Engineer: The target is the flagellar protein FliJ from an unclassified Nitratiruptor, and the site is a helical surface of mixed charged, polar and hydrophobic residues.

Target sequence: MKKNSLQLFIKENKIQLDKLSNEKRELDVSIDELIAYKQSIIKNIDDLEKQTCQTLFEQIHTINFIRELKLNISKIDFQIEQLEQKKEYILQQMKELRAIKKAYEKLQEKMKKLQQKREEKHEEIMAEESYRFHTNKQ

Starting antibody Fv: VH: EVQLVESGGGLVQPGGSLRLSCAASGFGFKYKDMNWVRQAPGKGLEWVGFISNILDGGTTEYSTSVKGRFTISRDNSKNTLYLQMNSLRAEDTAVYYCARALPVGLLDFWGQGTLVTVSS VL: DIQMTQSPSSLSASVGDRVTITCRASSSTVVVHWYQQKPGKAPKLLIYDTNNLQSGVPSRFSGSGSGTDYTLTISSLQPEDFATYYCQQSSSTPYTFGQGTKLEIK

Backbone model:
């Protein structure tokens, strides 16, 4: 494998990792926004459960309002779950690309060592041939 | 920081067409429902419609006043929301805002709007 | 379709006054939001889900309500509070706004 080809594979892997990292960031922001919104609804339910109602009519209205807020939480939880699943998939893809990058880097080191060994052997041969040439003329 | 910037407004004659754009940044655009809301000069706010996020399939809904004439679309690769307005009428004259939504139609961020004037 | 009817349509008040704006839905709703709009500016979210204060909104603003009746209250009016206020339901599409309440300086 030519050195330029391996460098291009490593560069392409980096570009893919950067794209996945950006999508992970977008997912993290979206999940954080939903969690913050959910927490505000939970606090609202807590406050409503602690308030003192004067009439049965007020109690019924409060119970119905809390029920609707809990349904809203369920919708938010479902969306968070979908985003977390997509995030998990992206994290697995990034893990795989990092492993591939590490394998390419190891291959690059092996090729560098093999080329160095061939150069050392060639220099050895040329030095030996040069010595025989000069000693035979004497 | 979240930013929404509308563009494409201008003067158009009745029966004409115009396409508005809304450039979004600072958030995961494809994971948010996006809305158009308009405001005629000196009047109140009127919801135009929305397009849902990628998880809900990018479906659209419209107010009855624009249904059949306006089309909302999005390009998630460009973080851009569009409003195609056809068969424009004088009553469509308004500032058009784009707004992102959290679940249940909470419009937590708005652009500054773009003016559309429909006049002979 | 759920219609939102605000009252009053306009209101004159002095700095320091307690101000109440009401919004009535044509059918029962639980997802009501309040927006503030100053002349030449986009609306700004104040209150979401009836009584939750948006980050950065002063504590003099509060919301309440249930069923069909919702209220926005400003406990001690400040000069920067003179604006138009809108309620909005998001319980069902089409989402609808009240017609607005213009709060003017007396």
């Amino acid at each position: 494998m030519k050195k330029n080809s391996l460098q291009l594979f490593i560069k392409e892997n980096k570009i893919q990792l950067d794209k996945l990292s950006n999508e992970k960031r977008e997912l993290d922001v979206s999940i954080d926004e939903l969690i913050a919104y959910k927490q505000s609804i939970i606090k609202n339910i807590d406050d409503l459960e602690k308030q003192t109602c004067q009439t049965l009519f007020e109690q019924i209205h409060t119970i119905n309002f809390i029920r609707e807020l809990k349904l809203n939480i369920s919708k938010i939880d479902f969306q968070i779950e979908q985003l977390e699943q997509k995030k998990e998939y992206i994290l697995q893809q990034m893990k795989e690309l990092r492993a591939i990058k590490k394998a390419y880097e190891k291959l690059q080191e092996k090729m560098k060592k093999l080329q160095q060994k061939r150069e050392e052997k060639h220099e050895e041969i040329m030095a030996e041939e040069s010595y025989r040439f000069h000693t035979n003329k004497q | 920081e979240v930013q929404l910037v509308e563009s494409g407004g201008g003067l158009v004659q009745p029966g004409g067409s115009l396409r508005l754009s809304c450039a979004a940044s600072g958030f995961g655009f494809k994971y948010k429902d996006m809305n158009w809301v308009r405001q005629a000069p000196g009047k109140g706010l009127e919801w135009v419609g929305f397009i849902s996020n990628i998880l809900d399939g990018g479906t659209t809904e419209y107010s009855t006043s624009v249904k059949g004439r306006f089309t909302i679309s999005r390009d998630n690769s460009k973080n851009t929301l569009y409003l195609q307005m056809n068969s424009l009428r004088a009553e469509d004259t308004a500032v058009y805002y784009c707004a992102r939504a959290l679940p249940v139609g909470l419009l937590d961020f708005w652009g500054q709007g773009t003016l559309v004037t429909v006049s002979s | 379709d759920i219609q939102m009817t605000q009252s009053p349509s306009s209101l004159s008040a002095s700095v320091g006054d307690r101000v109440t704006i009401t919004c009535r839905a044509s059918s029962s709703t639980v997802v009501v939001h309040w927006y503030q709009q100053k002349p030449g500016k986009a609306p700004k979210l104040l209150i979401y889900d009836t009584n939750n204060l948006q980050s950065g909104v002063p504590s003099r603003f509060s919301g309440s309500g249930s069923g069909t009746d919702y209220t926005l209250t400003i406990s001690s009016l400040q000069p920067e509070d003179f604006a138009t206020y809108y309620c909005q339901q998001s319980s069902s599409t089409p989402y609808t706004f009240g017609q607005g309440t213009k709060l003017e300086i007396k």

Analyst: All structures and binding changes here are computed predictions rather than measurements. Numbering is sequential along each chain. Antibody residues are marked VH or VL, and unmarked ones belong to FliJ. Each trial is compared with the baseline, the best design so far.

Engineer: What does VH G28N do in CDR-H1?

Analyst: It ranks far lower. The glycine only grazes FliJ's E26 and S30, and the asparagine variant cannot be placed with confidence. The loop may need glycine's small size or backbone freedom.

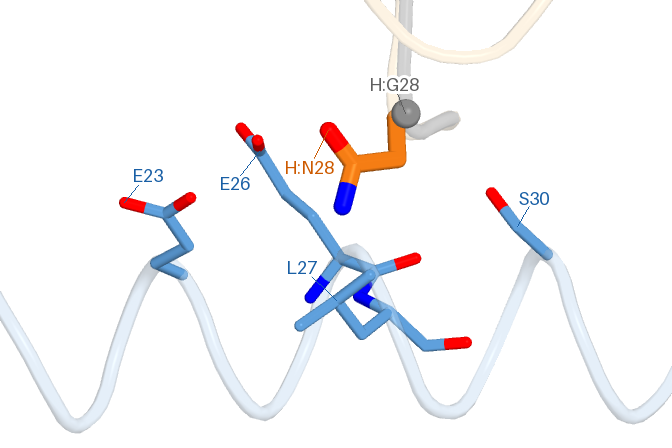
VH G28N is overlaid on the earlier pose near E23, E26, L27 and S30, with the old side chain gray, the new one orange and target residues blue. Only one of the repeated predictions is pictured each time, with dashes for its possible hydrogen bonds; a bond that most other predictions lack is treated as absent in the text.

Engineer: And VH V104T, in CDR-H3?

Analyst: The modelled interface improves greatly, making this the baseline. Valine rests against N72. Threonine keeps that contact, adds packing on Y37 and I76, and hydrogen-bonds to Y37. Nearby, VL D49 gains a hydrogen bond to N72, and VH P103 trades I76 for K75. A hydroxyl on a valine-sized side chain seems to suit this partly polar spot.

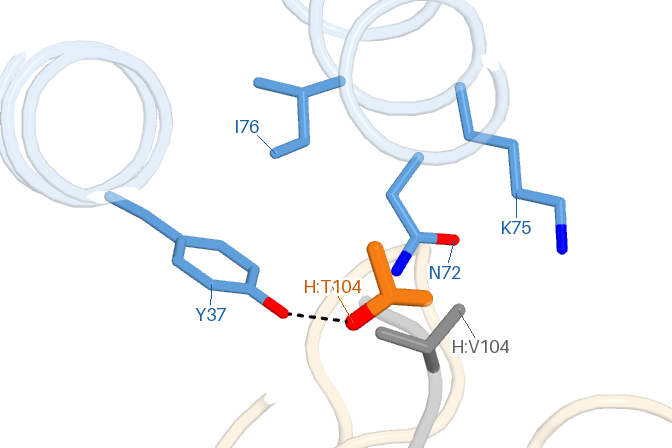
VH V104T is shown with target Y37, N72, K75 and I76.

Engineer: How does VH Y31L fare in CDR-H1?

Analyst: It is predicted to bind more weakly. Leucine preserves the packing on L27 and L83, but the hydroxyl's hydrogen bond to E23 disappears, as does a backbone bond to Q79. Tyrosine probably serves both the greasy patch and its acidic edge.

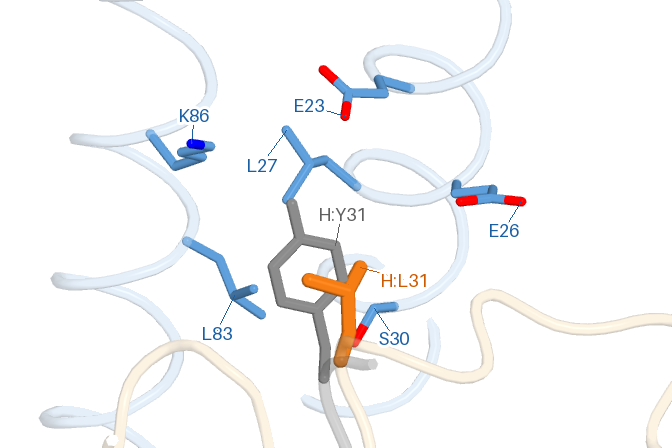
VH Y31L is shown with target E23, L27, L83 and K86.

Engineer: What about VH T104R?

Analyst: That ranks lower. Arginine forms a salt bridge with E68 and still touches N72, but gives up Y37 and I76. The new charge pair apparently cannot replace threonine's close fit and hydrogen bond.

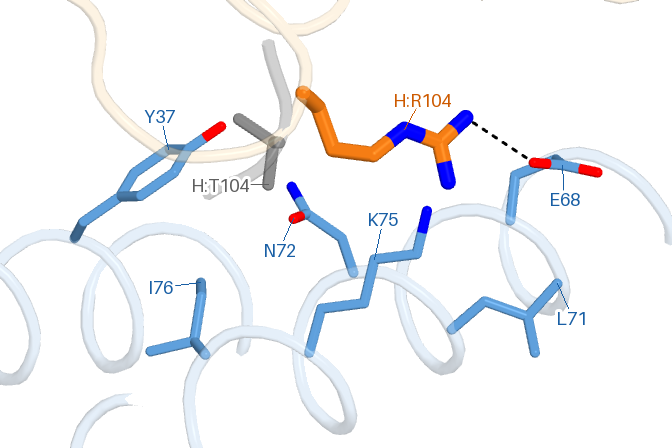
VH T104R is shown with target Y37, E68, N72 and I76.

Engineer: And VH L102R, in the same loop?

Analyst: It is predicted to impair binding severely. Leucine lies against Y37, whereas the arginine variant has no reliable placement. A long, charged side chain may be hard to accommodate there.

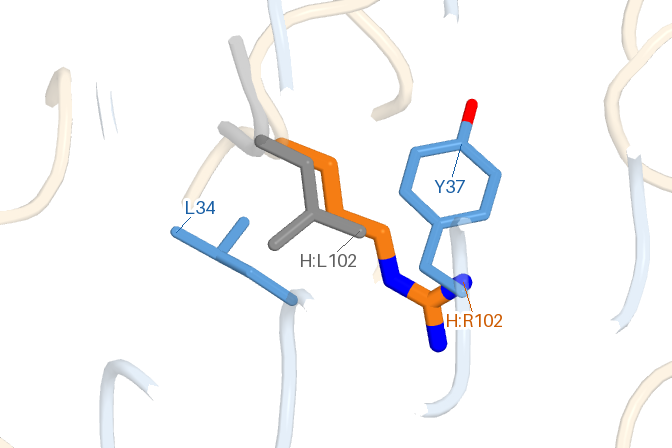
VH L102R is overlaid on the earlier pose beside target L34 and Y37.

Engineer: What happens with VL T29I, in CDR-L1?

Analyst: The ranking is essentially unchanged, so the baseline stays. Threonine contacts N64 and E68. Isoleucine only brushes E68, but neighbouring VL V30 now packs there, perhaps compensating.

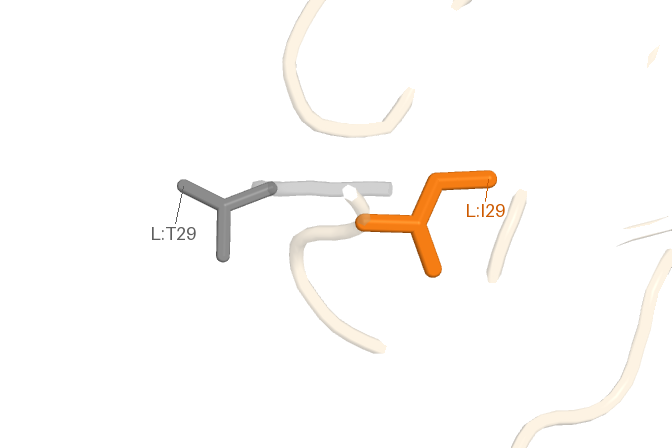
VL T29I is shown with the old binder overlaid on the new pose and no target residue close enough to draw.

Engineer: And VL D49L, in CDR-L2?

Analyst: The modelled interface deteriorates sharply. Aspartate hydrogen-bonds to Y37 and N72. Leucine packs against Y37, I41 and L69 but cannot make those bonds, and VH T104 loses its own bond to Y37. Extra hydrophobic contact seems a poor exchange for this polar network.

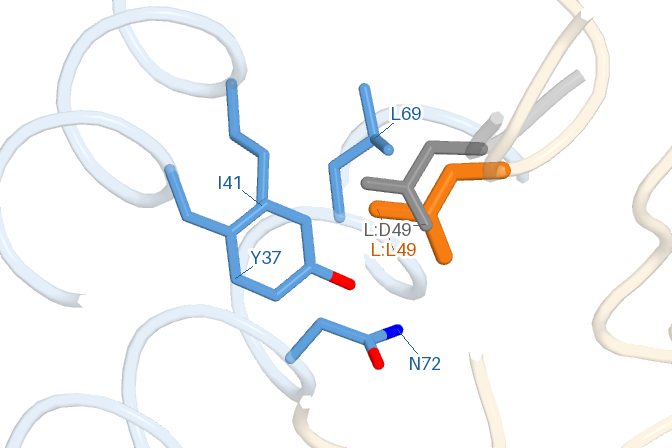
VL D49L is shown with target Y37, I41, L69 and N72.

Engineer: How does VH T104F compare?

Analyst: It ranks far lower. The ring lies against N72, K75 and I76, losing threonine's packing and hydrogen bond with Y37. VH P103 picks up packing and a backbone bond to Y37, which apparently falls short.

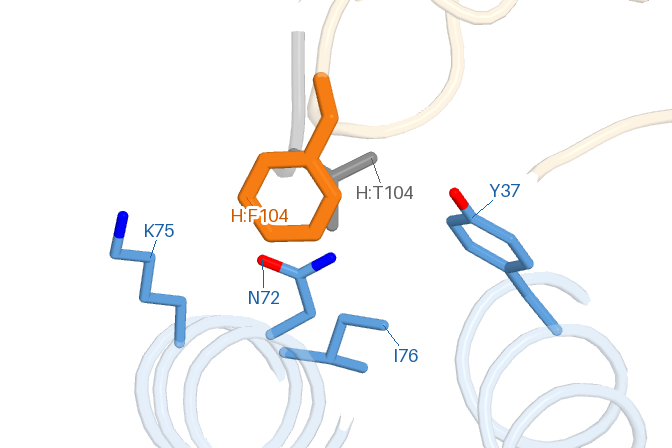
VH T104F is shown with target Y37, N72, K75 and I76.

Engineer: What does VH K30R do in CDR-H1?

Analyst: Predicted binding is about the same, and lysine stays. The salt bridge moves from E23 to E26, suggesting that either glutamate can partner a positive charge.

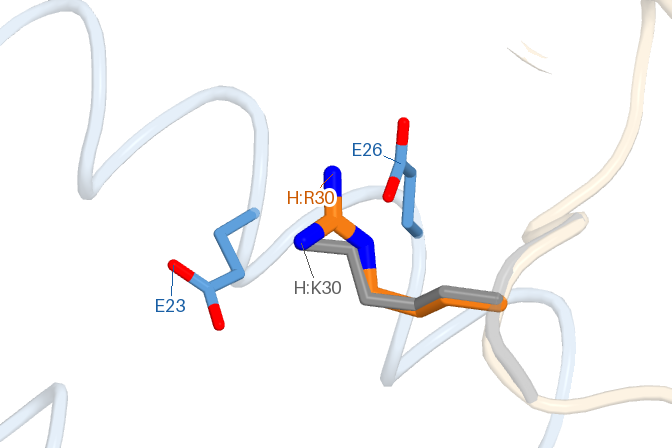
VH K30R is shown with target E23 and E26.

Engineer: And VH K30L?

Analyst: This mutation is predicted to impair binding. Leucine loses the salt bridge and scarcely reaches E23, while VL D49 loses its bond to N72. Taken with the arginine result, this suggests that the charge matters.

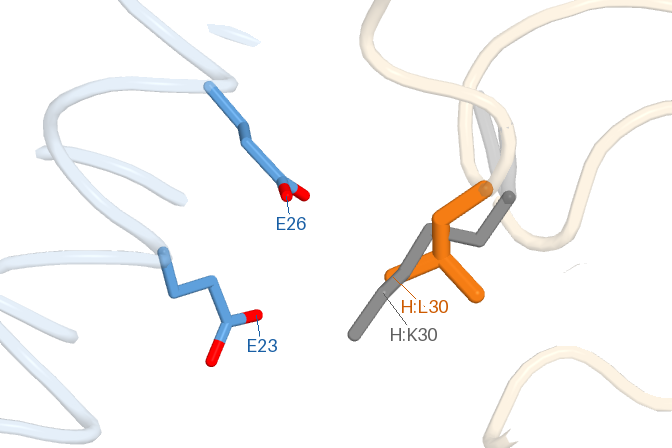
VH K30L is shown with target E23 and E26.

Engineer: What about VH K32Y, in the same loop?

Analyst: It ranks higher and joins VH V104T in the baseline. Lysine's salt bridge with E33 gives way to hydrogen bonds with S30 and E33, plus packing on S30. Elsewhere, VH Y31 gains contact with K86, while VL D49 loses its bond to N72. VH R100 still pairs with E33, which may make the lysine's charge dispensable.

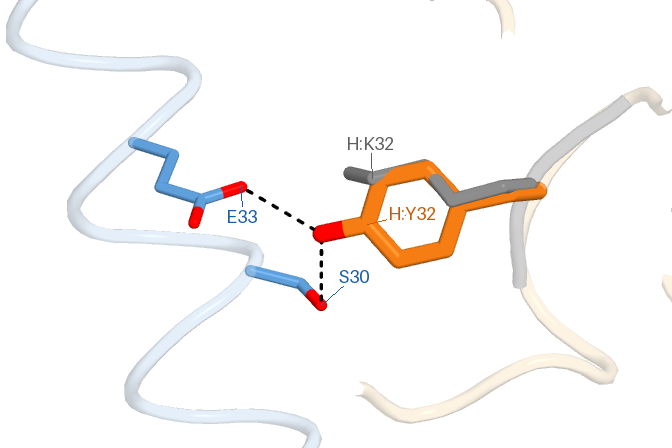
VH K32Y is shown with target S30 and E33.

Engineer: How does VH L106I fare in CDR-H3?

Analyst: It is predicted to bind much more weakly. Both isomers touch Y37, so that contact alone does not explain it. The pose shifts, separating VH Y31 from K86 and VH P103 from K75, and costing framework residue VL Y48 its packing on S40. Branching closer to the backbone may cause the shift.

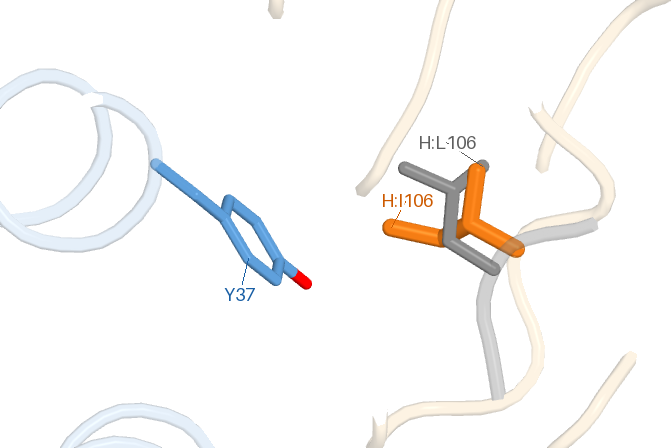
VH L106I is shown with target Y37.

Engineer: And VH L55Y, in CDR-H2?

Analyst: The modelled interface deteriorates greatly. Leucine sits against Q82 and L83. Tyrosine keeps Q82 and hydrogen-bonds to its backbone, but loses L83. That hydrophobic contact may be worth more than the added bond.

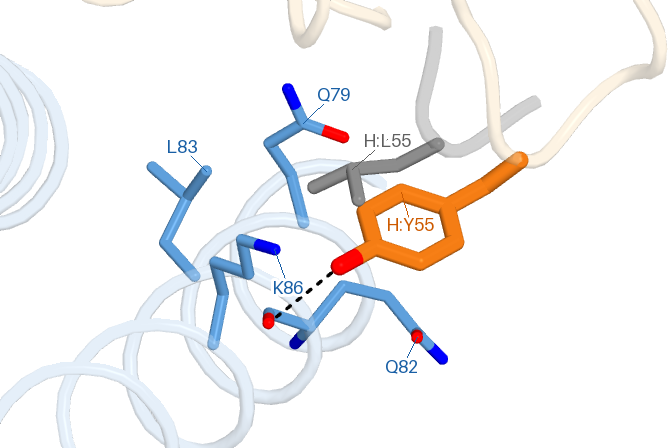
VH L55Y is shown with target Q79, Q82, L83 and K86.

Engineer: What does VH T104Y do?

Analyst: It ranks far lower. Tyrosine contacts N72 and K75 but loses Y37 and I76, although VH P103 takes up both. A hydroxyl alone seems insufficient: it probably needs a short side chain to position it for Y37.

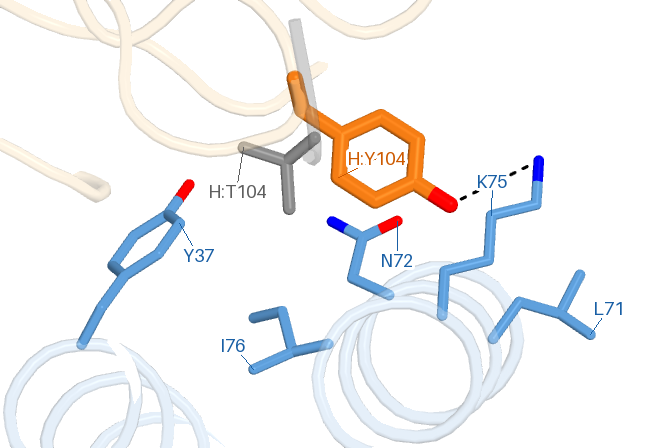
VH T104Y is shown with target Y37, N72, K75 and I76.

Engineer: Which design is best overall?

Analyst: The one carrying VH V104T and VH K32Y. It ranks far higher than the start, with moderate confidence in its predicted interface.

Final sequence: VH: EVQLVESGGGLVQPGGSLRLSCAASGFGFKYYDMNWVRQAPGKGLEWVGFISNILDGGTTEYSTSVKGRFTISRDNSKNTLYLQMNSLRAEDTAVYYCARALPTGLLDFWGQGTLVTVSS VL: DIQMTQSPSSLSASVGDRVTITCRASSSTVVVHWYQQKPGKAPKLLIYDTNNLQSGVPSRFSGSGSGTDYTLTISSLQPEDFATYYCQQSSSTPYTFGQGTKLEIK

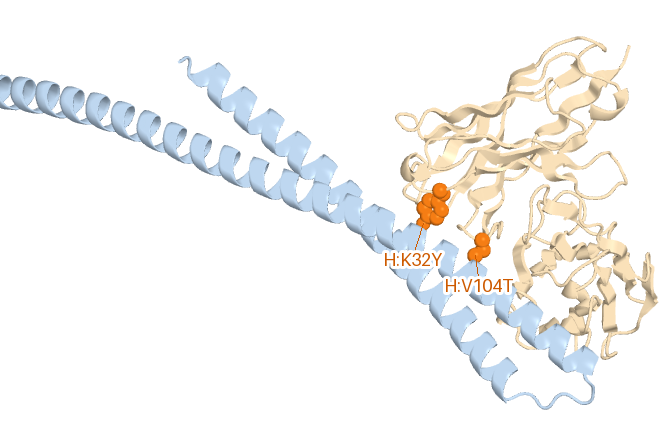
The whole final complex shows the target in pale blue, the binder in pale orange and the side chains from VH V104T and VH K32Y as orange spheres.

Engineer: So what does this target want from a binder?

Analyst: The predictions favor a close fit around FliJ's Y37, with small polar VH T104 and VL D49 for hydrogen bonds and leucines at VH 102 and VH 106 for packing. Along the acidic stretch from E23 to E33, they favor a positive charge at VH 30 and tyrosines that both pack and hydrogen-bond at VH 31 and VH 32. They also favor keeping VH L55 against L83 and glycine at VH 28.

They disfavor long or aromatic side chains at VH 104, arginine at VH 102, isoleucine at VH 106, and leucine in place of the polar partners at VH 30, VH 31 and VL 49. A new contact has to be weighed against the ones it displaces.